Designing an Antibody Fv Against a YgiT-Type Zinc Finger Protein

Our target is a bacterial YgiT-type zinc finger domain-containing protein.

Target sequence: MKHCSIHGCPGEYFKQVINHLVTMSGKPVIIENVPAEVCQVCGDTLLDIETAEAIEGLLANPGQPVHTVPAYAMPEKAMAA

Starting antibody, with heavy and light chains each numbered sequentially: VH: EVQLVESGGGLVQPGGSLRLSCAASGYTFSSKFFNWVRQAPGKGLEWVGRINSGNGNTQYSGKFKGRFTISADTSKNTAYLQMNSLRAEDTAVYYCARPEMSSDSYTTVWGQGTLVTVSS VL: DIQMTQSPSSLSASVGDRVTITCRSSQSIDDDDTSSLLEWYQQKPGKAPKLLIYKTSSLASGVPSRFSGSGSGTDFTLTISSLQPEDFATYYCFQLSGNSNTFGQGTKVEIK

Predicted complex (target, then binder):
């Protein structure tokens, strides 16, 4: 199994699916069910090149979202500080 | 010195809610995980779940699916455990724990725990 | 979830004895002869747990060398080579393989 590449970490990477958050044009986008390798000790997360390329393709032509999430803004008065 | 401090425990009626906090202090932790672990009086340790504070991904023990939610605020170096629909069986001391590593050494850091009592 | 079963549930021993505690998982928690992500914890009454062993056989910071761990696949062992009075405690195994993590039910060690 693949040992963690983070200096001093004794962990190993395990295959998991994750929610992957990216910023696209200043907005957060969540991509679900992304295959990843996750170190079970420190949490370092690796995506292979094929997954990274699939994400880039999805972001270029995203189609219909499968979910939406609410987003909120701080009231304008609270932001004046 | 790296420290973890839990807070937010107390007495709550069945069906109620509580939010626990785990505040981390000291110099930078190398692990992104905050773990929640509980222990009912006179019983063993039970892993509740964890959050990867770097990306927000969570994992839970199957026993807690849907009732407990773990979150984190990286600006405060704090994790939270939101507990809803509480039952008498949730009475326990709740600990948070994090891996701590340095060159050629490894341990886990634990808080002192916070007691949650669901009435009876 | 992977279930972890410890044996024995409790034991009583004299100072200087060699003590062995086993932990069995419901499915294999390692591959390819790599060290399993299996930990052993000590807990004394009223205190938070303390890590003794990580990655099956590695000693955590500050842990006396009388503690050792071994095992692979589904069977794991914590050994105390010469029991000391301060070793009175409950011991837990903990797996961090896969999608969730699991403690064993614990083994209480009492000194005669």
């Amino acid at each position: 199994m693949k040992h963690c590449s983070i200096h001093g970490c004794p962990g190993e990477y395990f295959k998991q699916v994750i929610n992957h958050l990216v910023t696209m044009s200043g907005k957060p986008v969540i991509i679900e069910n992304v295959p990843a390798e996750v170190c079970q000790v420190c949490g370092d997360t690796l995506l292979d090149i094929e997954t990274a390329e699939a994400i880039e393709g999805l972001l270029a032509n995203p189609g219909q979202p499968v979910h939406t999430v609410p987003a909120y803004a701080m009231p304008e008065k609270a932001m004046a500080a | 010195e790296v420290q973890l401090v839990e807070s937010g425990g107390g007495l709550v009626q069945p069906g109620g809610s509580l939010r626990l906090s785990c505040a981390a202090s000291g110099y930078t932790f190398s692990s992104k995980f905050f773990n929640w672990v509980r222990q009912a009086p006179g019983k063993g340790l039970e892993w509740v779940g964890r959050i990867n504070s770097g990306n927000g991904n969570t994992q839970y023990s199957g026993k807690f699916k849907g009732r407990f939610t773990i979150s984190a605020d990286t600006s405060k170096n704090t994790a939270y455990l939101q507990m809803n629909s509480l039952r008498a069986e949730d009475t326990a001391v709740y600990y948070c724990a994090r891996p701590e590593m340095s060159s050629d050494s490894y341990t886990t850091v634990w808080g002192q725990g916070t007691l949650v009592t669901v009435s009876s | 979830d992977i279930q972890m079963t410890q044996s024995p549930s409790s034991l009583s021993a004299s100072v200087g004895d060699r003590v062995t505690i086993t932990c069995r998982s419901s499915q294999s928690i390692d591959d390819d002869d790599t060290s399993s992500l299996l930990e052993w914890y000590q807990q004394k009454p009223g205190k938070a747990p303390k890590l003794l062993i990580y990655k099956t056989s590695s000693l955590a910071s500050g842990v006396p060398s009388r503690f050792s761990g071994s095992g692979s696949g589904t069977d794991f062992t914590l050994t105390i080579s010469s029991l000391q009075p301060e070793d009175f405690a409950t011991y837990y195994c903990f797996q961090l393989s896969g999608n969730s993590n699991t403690f064993g039910q614990g083994t209480k060690v009492e000194i005669k």

Every structure and binding outcome here is predicted by a model, not measured.

We begin with heavy K32S and light L96I together, a pair predicted to impair binding. Heavy 32, in CDR-H1, keeps its backbone hydrogen bond to target C42, which needs no particular side chain. Light 96, in CDR-L3, goes from grazing target Q40 and V41 to grazing Q40 alone. So little changes that the contacts explain neither the loss nor which edit causes it.

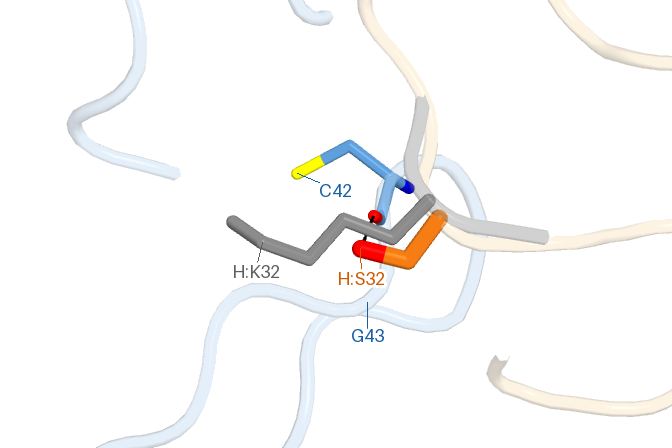
Heavy K32S beside target C42 and G43, with the old side chain gray, the new one orange and the target's residues blue. Here and below, any dashes link polar atoms that lie close in one sampled model; some don't hold up in repeat predictions, and the text doesn't count them.

Round two returns to the starting design with heavy M101F, in CDR-H3, and the calculation favors it. Methionine rests on target G8, C9 and C42. Phenylalanine keeps these and also reaches I6, P10 and V41, so a broad, rigid ring seems to cover these cysteine-bearing loops better than a flexible chain. That apparently outweighs the loss of hydrogen bonds from heavy R50 to the target Q40 backbone and from light G98 to target Q16. We carry F101 forward.

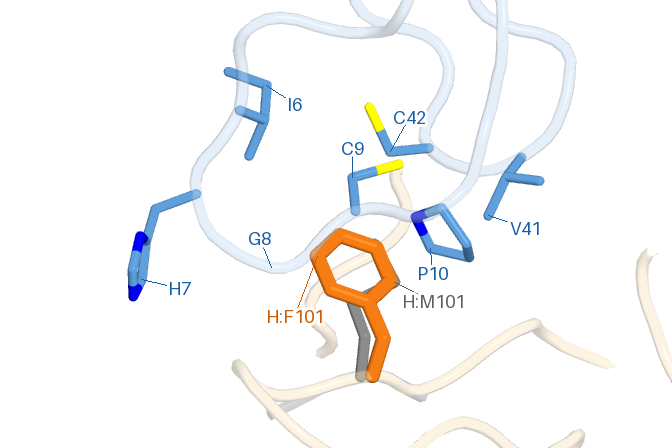
Heavy M101F with target I6 through P10, V41 and C42.

Next, heavy F101H with light S97I is predicted to be strongly deleterious. The model cannot place this antibody reliably, so we have no new contacts to read. A smaller, polar ring may suit the patch poorly, but the serine lying against target F14 is replaced too, and we cannot divide the blame.

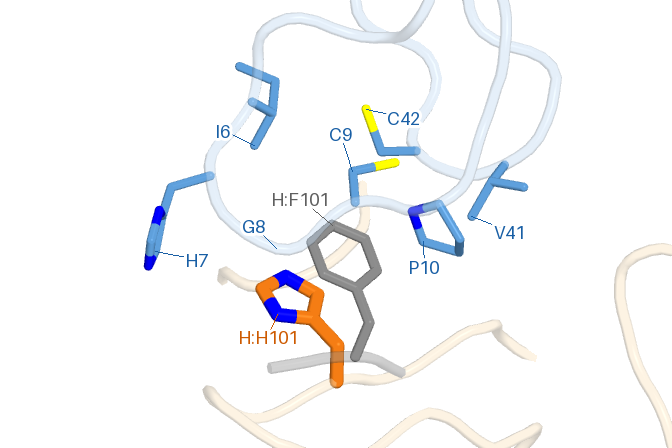
Heavy F101H laid onto the earlier design's pose, with target I6 through P10, V41 and C42.

Heavy F101L, in round four, is predicted to impair binding severely. Of the surface the ring covers, leucine retains only target C9, and light L37 loses its packing on target F14. Being hydrophobic is evidently not enough here; shape and reach seem to matter too.

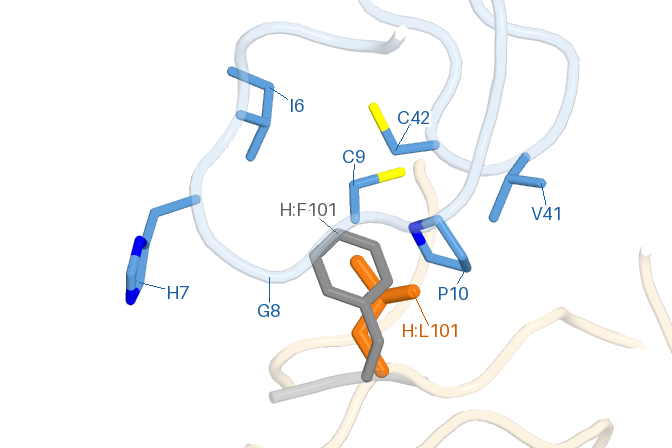
Heavy F101L with target I6 through P10, V41 and C42.

Round five makes the same exchange in CDR-H1, heavy F33L, and the calculation disfavors it. Leucine still packs along target Q40 through G43, but the surroundings shift. Heavy R50 loses its hydrogen bond to target Q40, while light K55 loses its bond to the target P10 backbone and its salt bridge with E12. Light L96 and N99 gain contacts, apparently without compensating. The ring may help set how the whole antibody sits.

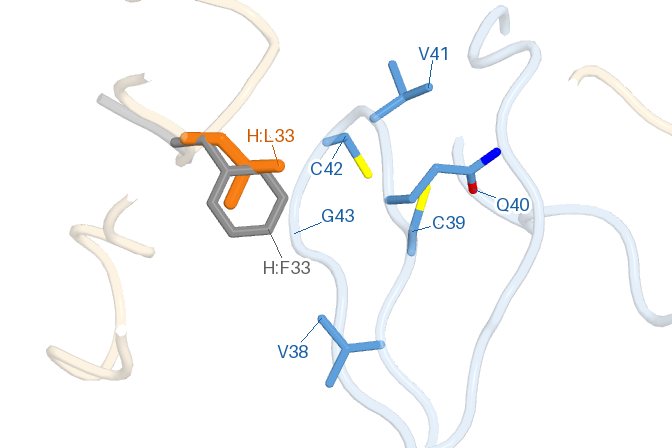
Heavy F33L with target V38 through G43.

With heavy F101V, round six is predicted to impair binding sharply. The short, branched valine packs only on target P10. Heavy S31 and F33 also stop packing on target C42, and light Y54 leaves P10. Despite new contacts, including heavy Q59 with target Q16, the picture suggests an interface that has lost its anchor.

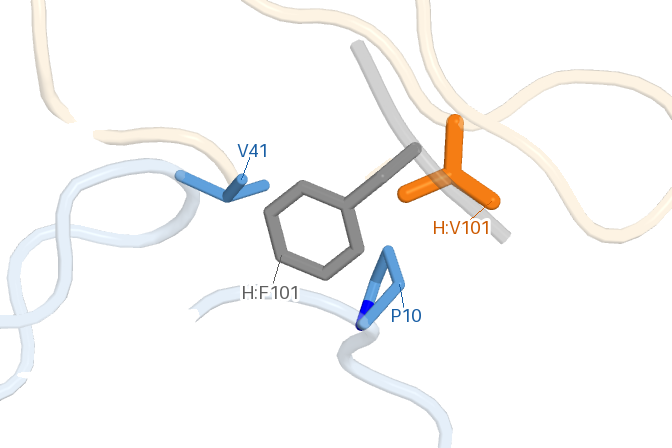
Heavy F101V near target P10 and V41, with the old binder laid onto the new pose.

In round seven, light S97Y in CDR-L3 is predicted to be neutral. Tyrosine packs on target F14 as serine does, and light N99 gains packing and a hydrogen bond with target Q16. An aromatic partner for F14 sounds attractive, yet it brings no clear gain, and we keep serine.

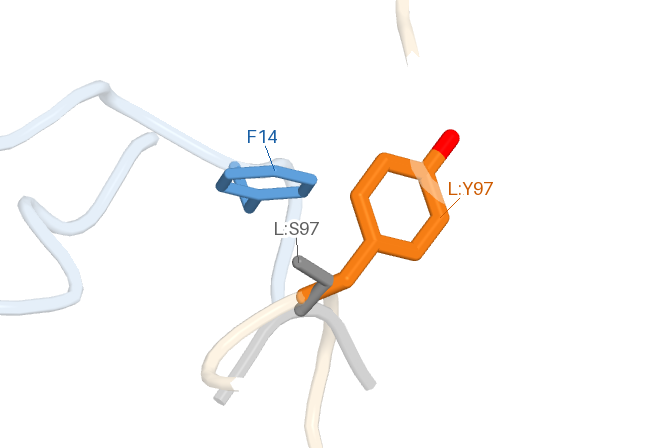
Light S97Y beside target F14.

Round eight, heavy N57S in CDR-H2, is predicted to be deleterious. Asparagine packs on target I18 and hydrogen-bonds to the backbone of N19. Serine preserves the packing but loses the bond, probably because its hydroxyl cannot reach as far as the amide.

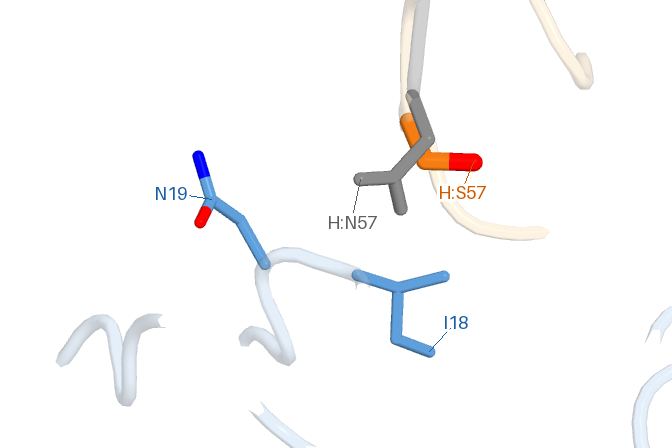
Heavy N57S with target I18 and N19.

Light G98Q, in round nine, leaves predicted binding essentially unchanged. Glycine and glutamine both merely brush target Q40, so the added side chain finds little to do. Light N99 picks up target Q16, while light K55 stops packing on target P10. The edit is set aside.

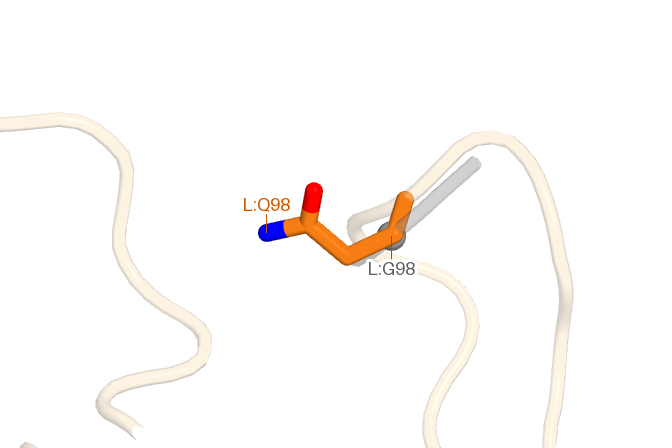
Light G98Q, with no target residue close enough to be drawn.

Round ten tries light S97P, which is predicted to improve binding. The contacts do not show why: serine packs on target F14, whereas proline only skims F14 and Q40, and light D33 moves close to the like-charged target E12. Proline restricts the backbone, so it may steady CDR-L3 in a useful shape, though that is an inference. P97 joins F101 in the best design so far.

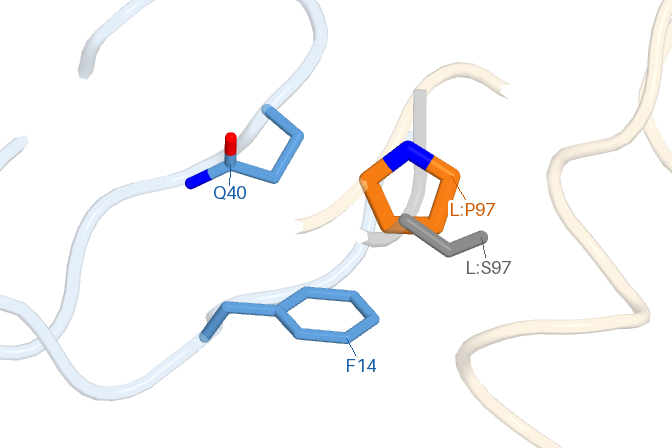
Light S97P with target F14 and Q40.

On this new background, round eleven repeats heavy F101V, and it is disfavored by the calculation. Again the ring's broad footprint shrinks to target P10, and light K55 loses its packing there. The like-charge approach of light D33 to target E12 disappears, but that does not rescue the design.

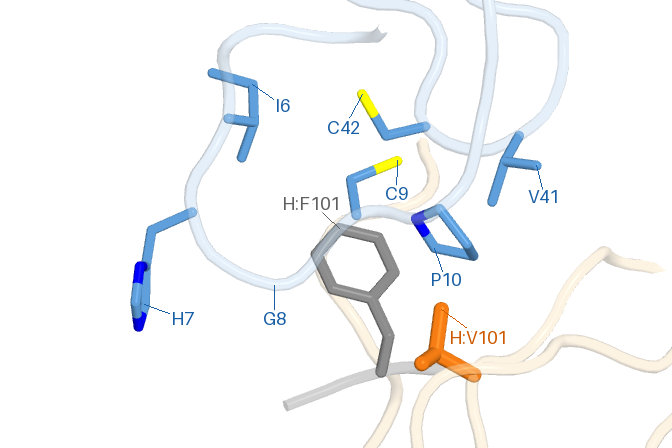
Heavy F101V with target I6 through P10, V41 and C42.

Round twelve combines heavy R50K/P99K, in CDR-H2 and CDR-H3, and the pair is predicted to be beneficial. Lysine 50 hardly reaches target Q40, giving up the hydrogen bonding that arginine offers. Lysine 99 packs on target V41 as proline does, presumably through the hydrocarbon part of its chain, and heavy F101 loses target I6. These contacts do not account for the gain, and neither edit is tested alone. Both are carried forward.

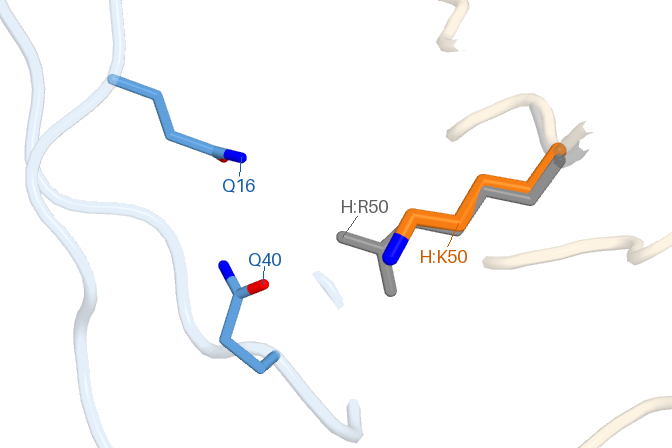
Heavy R50K with target Q16 and Q40.

For light D32E, in round thirteen, the prediction is no appreciable change. This CDR-L1 position makes no lasting contact with the target as either residue, and the charge is the same. We keep aspartate.

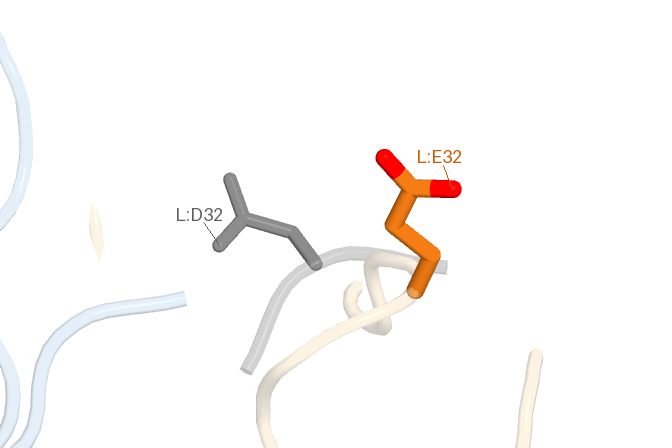
Light D32E, with the old binder laid onto the new pose and no target residue close enough to be drawn.

Round fourteen pairs heavy F101K with light L37M and is strongly disfavored by the calculation. Where phenylalanine covers target G8, C9, V41 and C42, lysine just grazes G8. In CDR-L1, light 37 moves from target Q40 to G11 and E12, while light K55 and L96 gain packing. Trading the ring for a charged chain is the likely problem, given the earlier rounds, but the methionine may contribute.

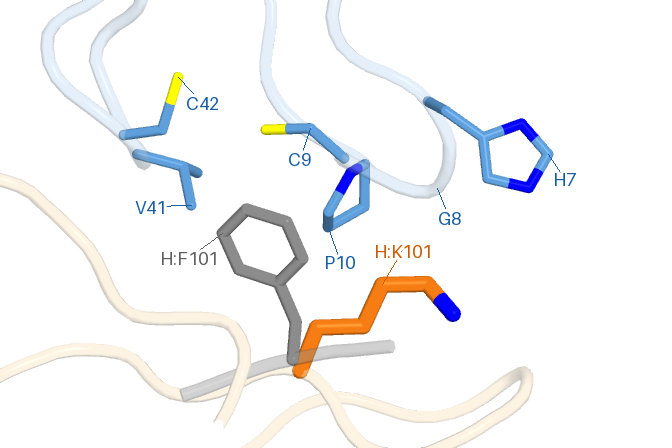
Heavy F101K with target H7 through P10, V41 and C42.

Light T34K, in round fifteen, is predicted to be neutral. Threonine in this CDR-L1 position lies at the fringe of target E12, so we might expect lysine to form a salt bridge. Instead it only brushes target H3. Light N99 gains a hydrogen bond to target Q16, again without clear benefit, and threonine stays.

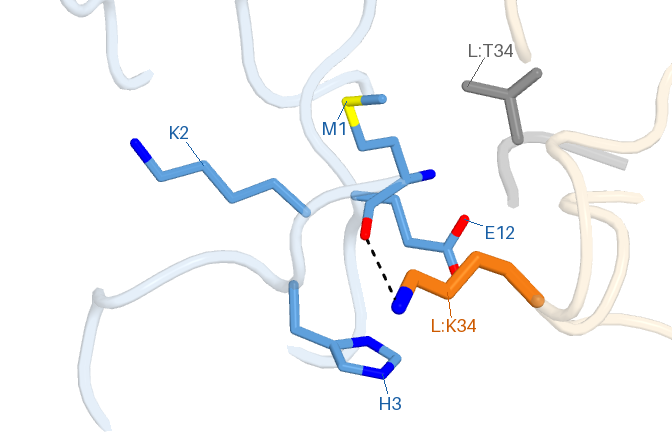
Light T34K near target M1, K2, H3 and E12, with the old binder laid onto the new pose.

The best design overall therefore carries heavy R50K/P99K/M101F and light S97P. It is predicted to bind far better than the starting antibody, with moderate confidence in the modelled interface.

Final sequences: VH: EVQLVESGGGLVQPGGSLRLSCAASGYTFSSKFFNWVRQAPGKGLEWVGKINSGNGNTQYSGKFKGRFTISADTSKNTAYLQMNSLRAEDTAVYYCARKEFSSDSYTTVWGQGTLVTVSS VL: DIQMTQSPSSLSASVGDRVTITCRSSQSIDDDDTSSLLEWYQQKPGKAPKLLIYKTSSLASGVPSRFSGSGSGTDFTLTISSLQPEDFATYYCFQLPGNSNTFGQGTKVEIK

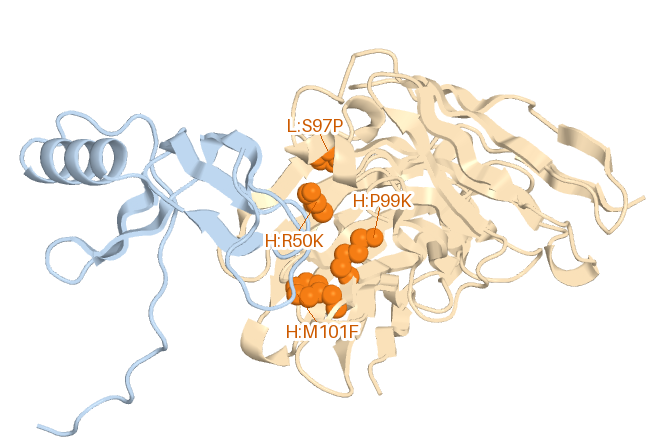
The whole final complex, with the target pale blue, the binder pale orange and side chains that differ from the start as orange spheres.

So what does this target want? Above all, the predictions favor broad, nonpolar cover for its two cysteine-bearing loops: phenylalanine at heavy 101 over target G8, C9, V41 and C42, and another at heavy 33 along Q40 through G43. Heavy K99 and Y106 add packing on target V41, and heavy Y106 and light Y54 on P10.

Around that core, the modelled hydrogen bonds go largely to the target's backbone: heavy S31 to V41, heavy K32 to C42, heavy N52 to G43, heavy N57 to N19 and light K55 to P10. The predictions favor asparagine's reach at heavy 57, proline at light 97, and lysines at heavy 50 and 99 as a pair. They argue against aliphatic replacements for either phenylalanine and, less certainly, against polar or charged residues at heavy 101. The larger side chains tried at light 32, 34 and 98, on the rim, earn no predicted benefit.